# Changing a nanobody against a Triticinae ubiquitin-like protein

The target is a ubiquitin-like domain-containing protein from Triticinae.

Target sequence: MRIFVEHLTGLTVTFRVYGDYTIFGVKEKVSDELSVCTSQQRLIFKGNQLEDGRTLDDYNVQNDSTLTLVLRLRACQ

Starting nanobody, numbered sequentially: QVQLQESGGGLVQAGGSLRLSCAASGNIFSLLIMGWYRQAPGKEREFVAAIDVLGNTDYADSVKGRFTISRDNAKNTVYLQMNSLKPEDTAVYYCASTNQRYWGQGTQVTVSS

The predicted pose of the binder on its target:
Amino acid sequence: MRIFVEHLTGLTVTFRVYGDYTIFGVKEKVSDELSVCTSQQRLIFKGNQLEDGRTLDDYNVQNDSTLTLVLRLRACQ
Amino acid sequence: QVQLQESGGGLVQAGGSLRLSCAASGNIFSLLIMGWYRQAPGKEREFVAAIDVLGNTDYADSVKGRFTISRDNAKNTVYLQMNSLKPEDTAVYYCASTNQRYWGQGTQVTVSS
């Protein structure tokens, strides 16, 4: 399926994923595309901060869903 | 691909100031957080400062109050203003993405006493 990840600046990136992808796996894809480390990322969907060990299916993320990306300036691990 | 190029290094007396620039090119609109790092001879590379696209900043304790990171998104350029320089600040300074995938070639800063 196709999902969008949108930063608060309006910058949006697109990923092809499966529902069984972990949230951490999505954050790794974001890291590759936007040059931020996974520990700097929060992903929000329908008001929920998505937990790294859960999957997209666990949150009922569907085709053409948009996840909101929030960044924090913590040290990269 | 992103390419980063530092400039503005040089030799300066202790107590002096330098301003470093980092020009970015390529797919630069994906660079949401940029950082400055430095490496002195025989030491590990260390964090200096970071800035996000919204202008929020963070600094290593050793440079707080002396160094200021800024960015001009229209020019795709990040700056490091270095004031009250000390001999301990002598290093090669690198501009980098905070996931450390993209690095510039570095610019030498030498602070003499």

Every structure and outcome here is a computer prediction, not a laboratory measurement.

## Trial 1: Ser30→Arg + Asn99→Thr

In the binder's CDR1 loop, Ser30 hydrogen-bonds to target Glu33's backbone. In CDR3, Asn99 bonds to the backbone at target Ser31 and Ser35 and rests against Val36 and Cys37. What happens when both change?

Prediction: The variant is predicted to bind worse, so the starting design remains the current lead. No reliable pose emerges, leaving the cause uncertain.

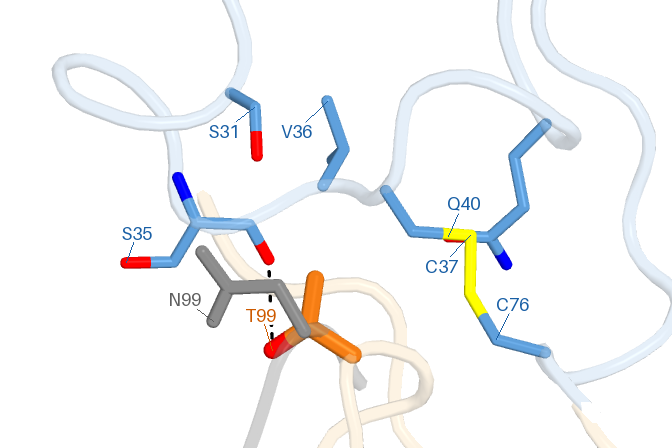
Asn99→Thr near target Ser31, Ser35 and Cys37, with the old side chain gray, the new one orange and target residues blue. Here and below, any dashes link polar atoms that lie close in one sampled model; a bond that most other predictions lack is treated as absent in the text.

## Trial 2: Thr98→Ser + Asn99→Asp

Binder Thr98 hydrogen-bonds to target Gln40, while Asn99 lies along target Ser35 to Cys37. Do close chemical relatives make a difference?

Prediction: This pair comes out ahead and becomes the current lead. Ser98 keeps Gln40 and adds a bond to target Ser35's backbone. Asp99 retains the backbone pairing with Ser35, though bonds to target Ser31 and Glu33 disappear. The smaller serine may fit more closely.

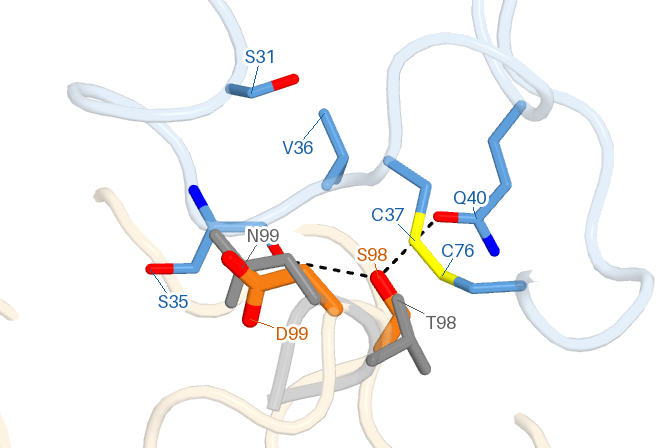
Thr98→Ser + Asn99→Asp beside target Ser35, Val36 and Gln40.

## Trial 3: Phe29→Arg + Leu31→Thr

In CDR1, Phe29 leans on target Leu11, and Leu31 has no lasting contact. How do polar replacements fare?

Prediction: They are predicted to bind much better, and both are carried forward. Arg29 still touches Leu11 and adds a salt bridge to target Glu33, while Thr31 makes no steady contact. Arginine's greasy stem and charged tip plausibly suit this mixed surface, though its effect is not isolated.

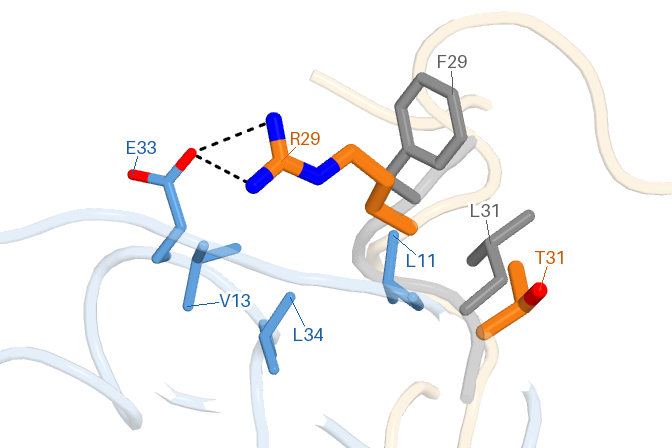
Phe29→Arg + Leu31→Thr with target Leu11, Glu33 and Leu34.

## Trial 4: Ile51→Trp + Ser97→Ile

Ile51, in CDR2, only grazes target Leu73, as CDR3's Ser97 does target Ser35. What does added bulk do?

Prediction: The design falls far behind the current lead. Ile97 now presses on Ser35 and Trp51 stays marginal, while binder Ile33 loses target Val36 and binder Tyr102 loses Ser35. The larger side chains may displace their neighbors.

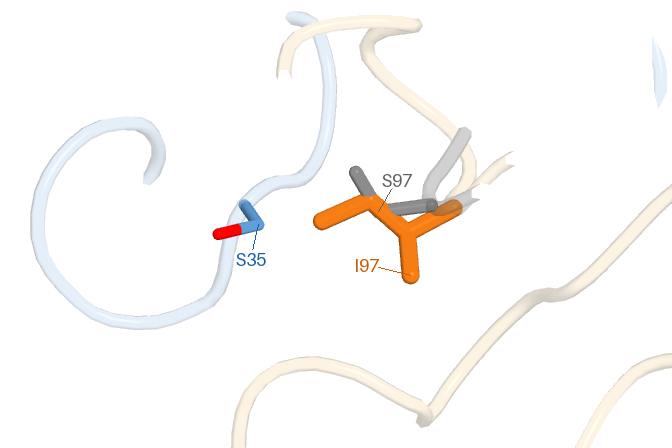
Ser97→Ile next to target Ser35.

## Trial 5: Asp99→Trp + Arg101→His

Binder Asp99 pairs with target Ser35's backbone, and Arg101 forms a salt bridge with target Asp32. Can rings take their places?

Prediction: Much worse binding is predicted, with no dependable pose. Histidine, usually uncharged, would be a weak partner for Asp32, and tryptophan may crowd position 99.

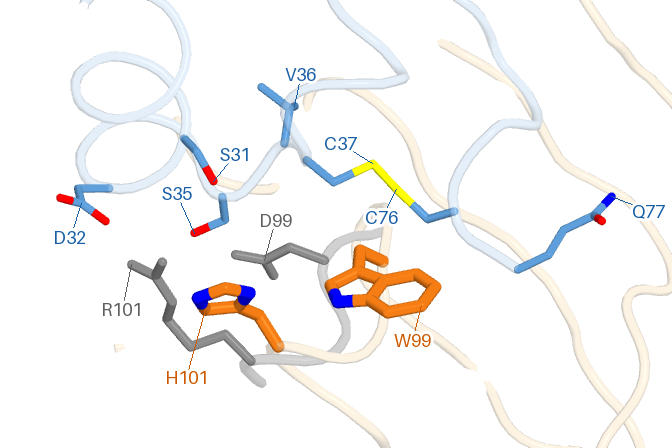
Asp99→Trp + Arg101→His near target Asp32, Ser35 and Cys37.

## Trial 6: Ile33→Thr + Asn56→Met

CDR1's Ile33 nestles against target Val36, Gln40, Leu71 and Leu73. CDR2's Asn56 just brushes Leu73. What follows if one turns polar and the other greasy?

Prediction: The variant comes out far behind. Thr33 keeps only Leu73, and Met56 stays peripheral. Poorer coverage of the target's hydrophobic patch is the likely cost.

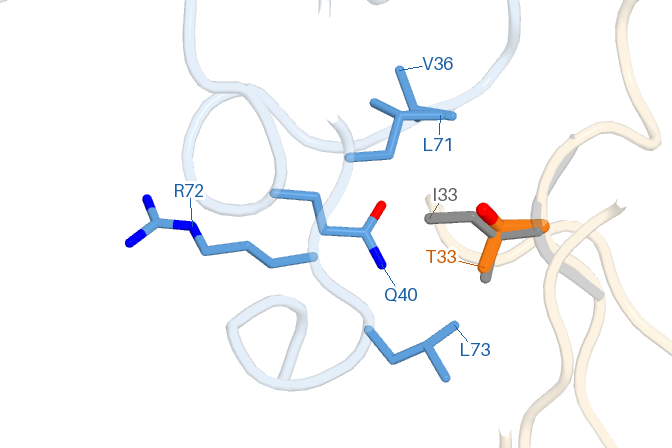
Ile33→Thr facing target Val36, Leu71 and Leu73.

## Trial 7: Thr57→Phe + Ser98→Gln

CDR2's Thr57 hardly meets target Leu73, while binder Ser98 bonds to target Ser35 and Gln40. Does greater reach matter?

Prediction: This design is predicted to bind worse. Phe57 remains marginal. Gln98 trades serine's bonds for ones to the target backbone at Cys37, Arg72 and Arg74, and binder Ile33 loses target Val36. The new bonds may not repay that rearrangement.

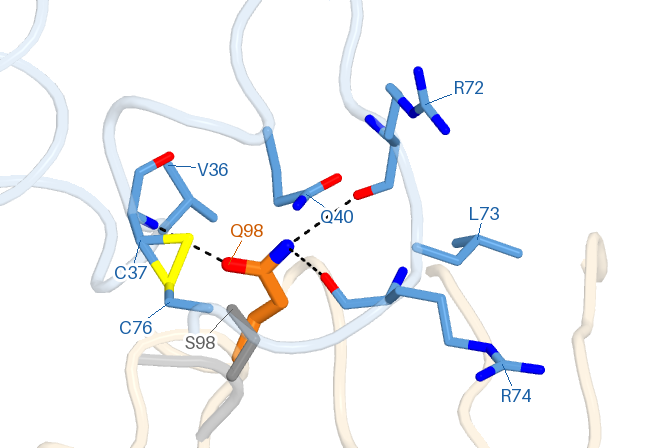
Ser98→Gln among target Cys37, Gln40, Arg72 and Arg74.

## Trial 8: Leu54→Arg + Asp99→Ser

CDR2's Leu54 lies against target His7 and Thr9, and binder Asp99 against target Ser35 and Val36. How do arginine and serine compare?

Prediction: They come out behind. Ser99 preserves the backbone pairing and bonds further to Ser35, but Arg54 gives up His7 and Thr9 and merely skims target Leu8. That lost packing probably contributes.

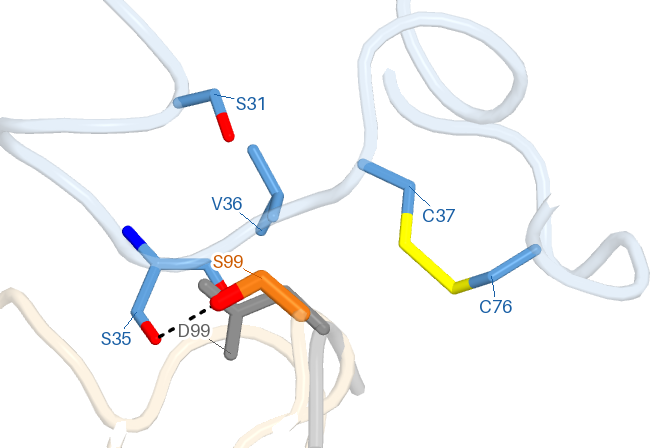
Asp99→Ser beside target Ser35 and Val36.

## Trial 9: Ser30→Arg + Asp58→Leu

Binder Ser30 now hydrogen-bonds to target Ser35, and CDR2's Asp58 touches target Leu73. What comes of lengthening one and removing the other's charge?

Prediction: Better binding is predicted, making this the current lead. Arg30 bonds to target Glu33's backbone and lies along Leu34 and Ser35. Leu58 meets target Leu73 and Arg74, plausibly a better match for their hydrocarbon portions. Arg30's presence here suggests Thr99 was the trouble in trial 1, although the background differs.

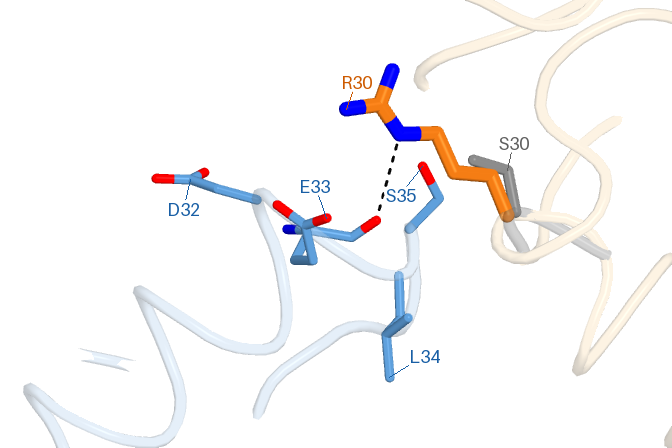
Ser30→Arg with target Glu33, Leu34 and Ser35.

## Trial 10: Arg29→Phe + Asp99→Pro

Binder Arg29 touches target Leu11 and Leu34 and pairs with Glu33's charge. Asp99 bonds backbone to backbone with target Ser35. What do phenylalanine and proline bring?

Prediction: The variant trails far behind, without a trustworthy pose. Phenylalanine cannot form the salt bridge, but earlier designs docked with it. Proline, which lacks a backbone NH and stiffens loops, is the likelier reason the pose is lost.

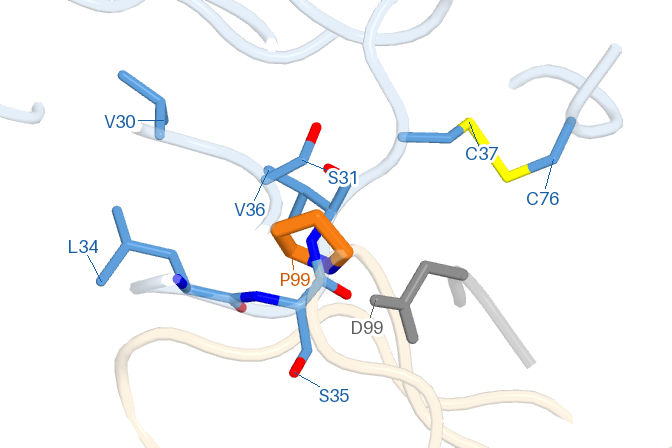
Asp99→Pro, laid onto the earlier design's pose, near target Ser35 and Val36.

## Trial 11: Ser98→Pro + Asp99→Gly

Binder Ser98 and Asp99 both bond to target Ser35, and Ser98 also to Gln40. What if one stiffens and the other loosens?

Prediction: The pair is predicted to bind much worse. Pro98 touches Gln40 without bonding, and Gly99 loses the backbone pairing. Binder Ser97 and Arg101 find new bonds, but the loop's altered shape apparently costs more.

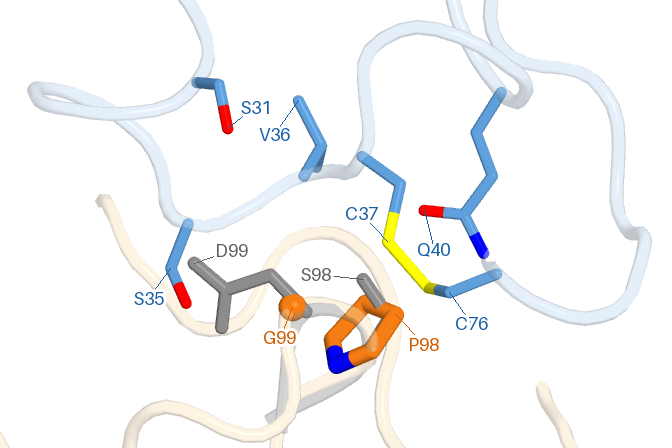
Ser98→Pro + Asp99→Gly near target Ser35, Cys37 and Gln40.

## Trial 12: Arg29→Glu + Asp99→Tyr

Binder Arg29 pairs with target Glu33, and Asp99 with target Ser35. How do a reversed charge and an aromatic ring fare?

Prediction: They land far behind, and the pose is unreliable. Glu29 would be expected to repel Glu33, and tyrosine may be too bulky at 99.

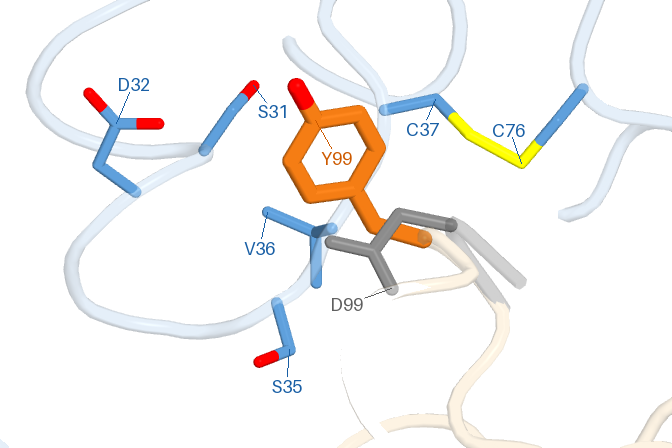
Asp99→Tyr near target Ser35, Val36 and Cys37.

## Trial 13: Arg29→Tyr + Val53→Gly

Binder Arg29 spans target Leu11, Glu33 and Leu34, while CDR2's Val53 rests on target Thr9. Can tyrosine and glycine stand in?

Prediction: Binding is predicted to be much worse. Tyr29 keeps only Leu11, and Gly53 scarcely reaches Thr9. Both the missing salt bridge and the thinner packing probably matter.

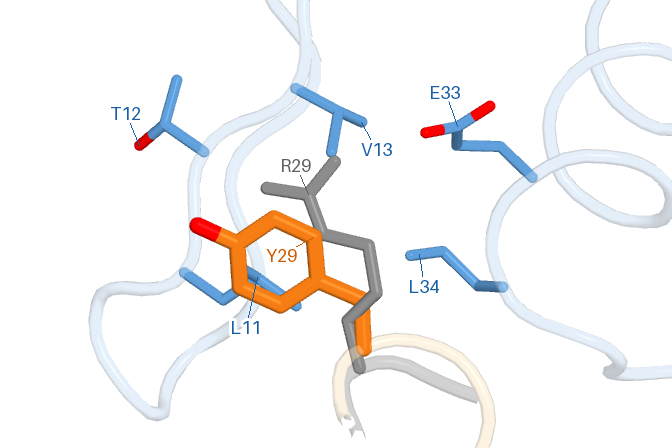
Arg29→Tyr with target Leu11, Glu33 and Leu34.

## Trial 14: Ser98→Ile + Asp99→Ile

Binder Ser98 and Asp99 meet target Ser35 and Gln40 through hydrogen bonds. What happens with hydrophobic side chains there?

Prediction: This version comes out far behind. Ile98 touches target Gln40 and Cys76, and Ile99 covers Ser35 to Cys37, but their hydrogen bonds are gone. Packing alone seems a poor substitute.

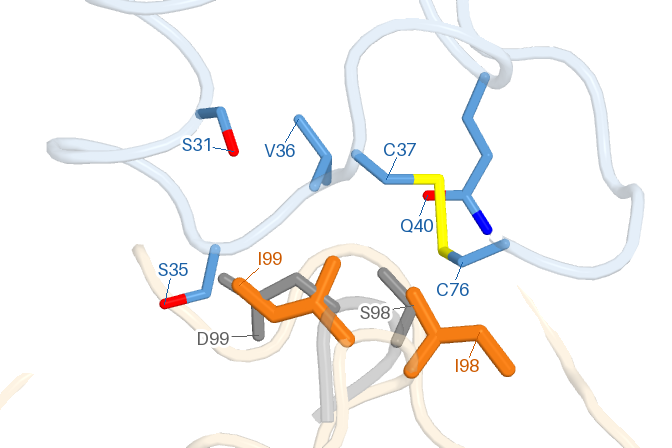
Ser98→Ile + Asp99→Ile against target Ser35, Cys37, Gln40 and Cys76.

## Trial 15: Leu32→Val + Asp99→Glu

CDR1's Leu32 sits among target Leu11, Leu34 and Leu71, and binder Asp99 against target Ser35. Does one carbon fewer, and one more, register?

Prediction: The design is predicted to bind much worse and has no convincing pose. Valine may fall short of the leucine cluster, or glutamate may be too long despite keeping the charge.

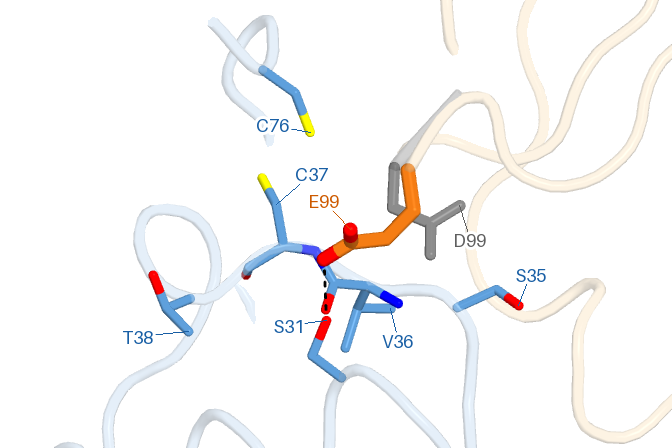
Asp99→Glu near target Ser35, Val36 and Cys37.

## Trial 16: Arg30→Lys + Asp52→Trp

Binder Arg30 bonds to target Glu33's backbone, while CDR2's Asp52 makes only glancing contact with target Leu73. What do lysine and tryptophan offer?

Prediction: They come out ahead, and the variant becomes the current lead. Lys30 bonds to the backbone of both target Asp32 and Glu33. Trp52 spreads across target Leu71 to Arg74 and bonds to Arg72's backbone, while binder Ile33 and Leu58 lose Leu73. The broad ring plausibly covers this stretch better, though either change could contribute.

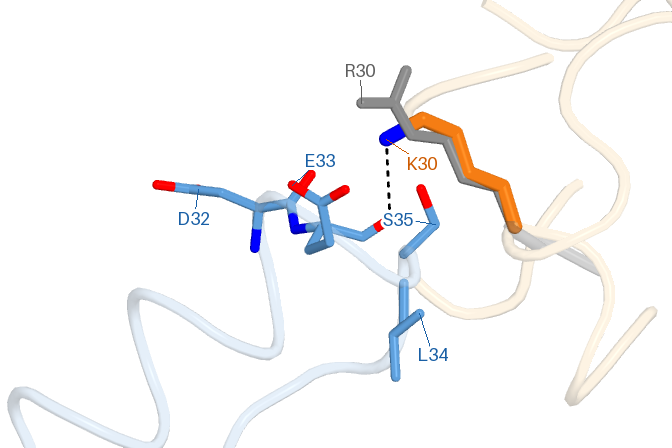
Arg30→Lys beside target Asp32, Glu33 and Ser35.

## Trial 17: Asp99→Leu + Tyr102→Phe

Binder Asp99 pairs with target Ser35, which CDR3's Tyr102 only brushes. What if both become nonpolar?

Prediction: The variant drops far behind. Leu99 loses Ser35 and just grazes target Gln40, while Phe102 stays marginal. Leucine is close to aspartate in size, so polarity probably matters at 99.

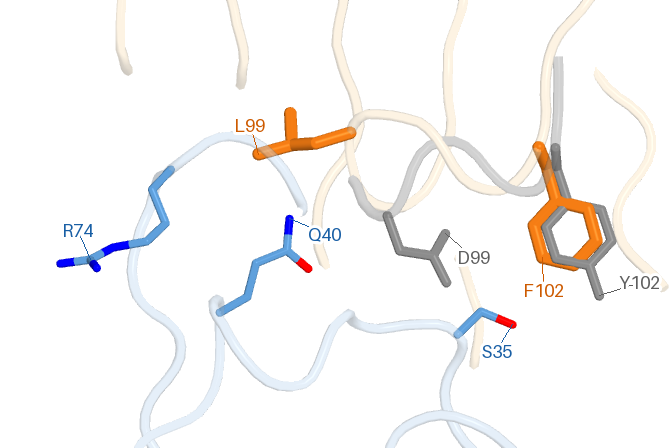
Asp99→Leu + Tyr102→Phe near target Ser35 and Gln40, with the old binder laid onto the new pose.

## Trial 18: Leu54→Met + Ser97→Asn

Binder Leu54 covers target His7, Leu8 and Thr9, and Ser97 has little contact with target Ser35. How do methionine and asparagine compare?

Prediction: Worse binding is predicted. Asn97 gains a hydrogen bond to Ser35, but Met54 retains only Thr9. Leucine's branched shape may fit this spot better.

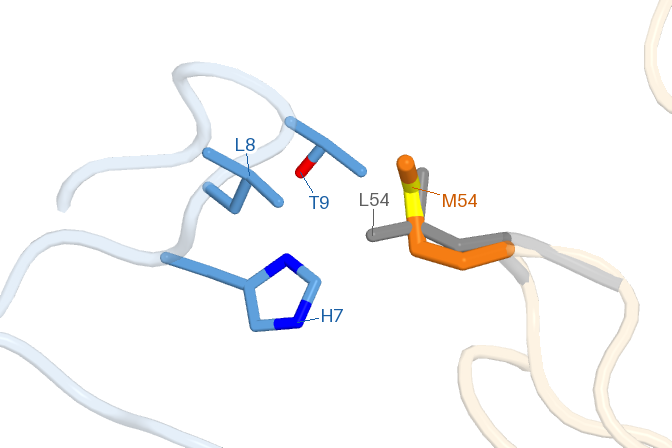
Leu54→Met with target His7, Leu8 and Thr9.

## The resulting design

The best design overall comes from trial 16 and carries Phe29→Arg + Ser30→Lys + Leu31→Thr + Asp52→Trp + Asp58→Leu + Thr98→Ser + Asn99→Asp. It is predicted to bind much better than the start, with a confidently modelled interface.

Its sequence: QVQLQESGGGLVQAGGSLRLSCAASGNIRKTLIMGWYRQAPGKEREFVAAIWVLGNTLYADSVKGRFTISRDNAKNTVYLQMNSLKPEDTAVYYCASSDQRYWGQGTQVTVSS

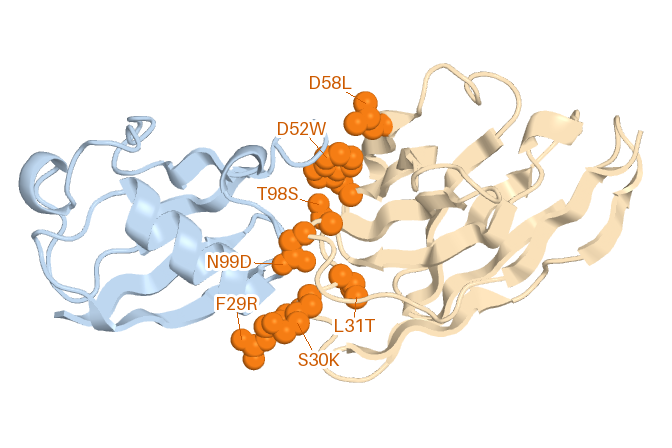
The whole complex, with the target pale blue, the binder pale orange and side chains that differ from the start as orange spheres.

## What this target wants

Because changes came in pairs, each preference is an inference.

Along the target's acidic Asp32 and Glu33, the predictions favor long, positive binder side chains: Arg29 and Arg101 for salt bridges, and Lys30 for bonds to the backbone.

They also favor hydrophobic coverage. Binder Leu32 and Ile33 meet the patch of target Leu11, Leu34, Val36 and Leu71. Binder Val53 and Leu54 cover target His7 to Thr9, while Trp52 and Leu58 cover target Leu71 to Ala75.

Near target Ser35 and Gln40, they favor small polar binder residues: serine at 98 and aspartate at 99, with the backbone pairing to Ser35 intact.

The predictions argue against bulky or hydrophobic residues at binder positions 97 to 99, proline or glycine at 99, losing the positive charge at 29, and shrinking 32, 33 or 53. Enlarging the peripheral binder residues 51, 56 and 57 brings no new contacts of their own.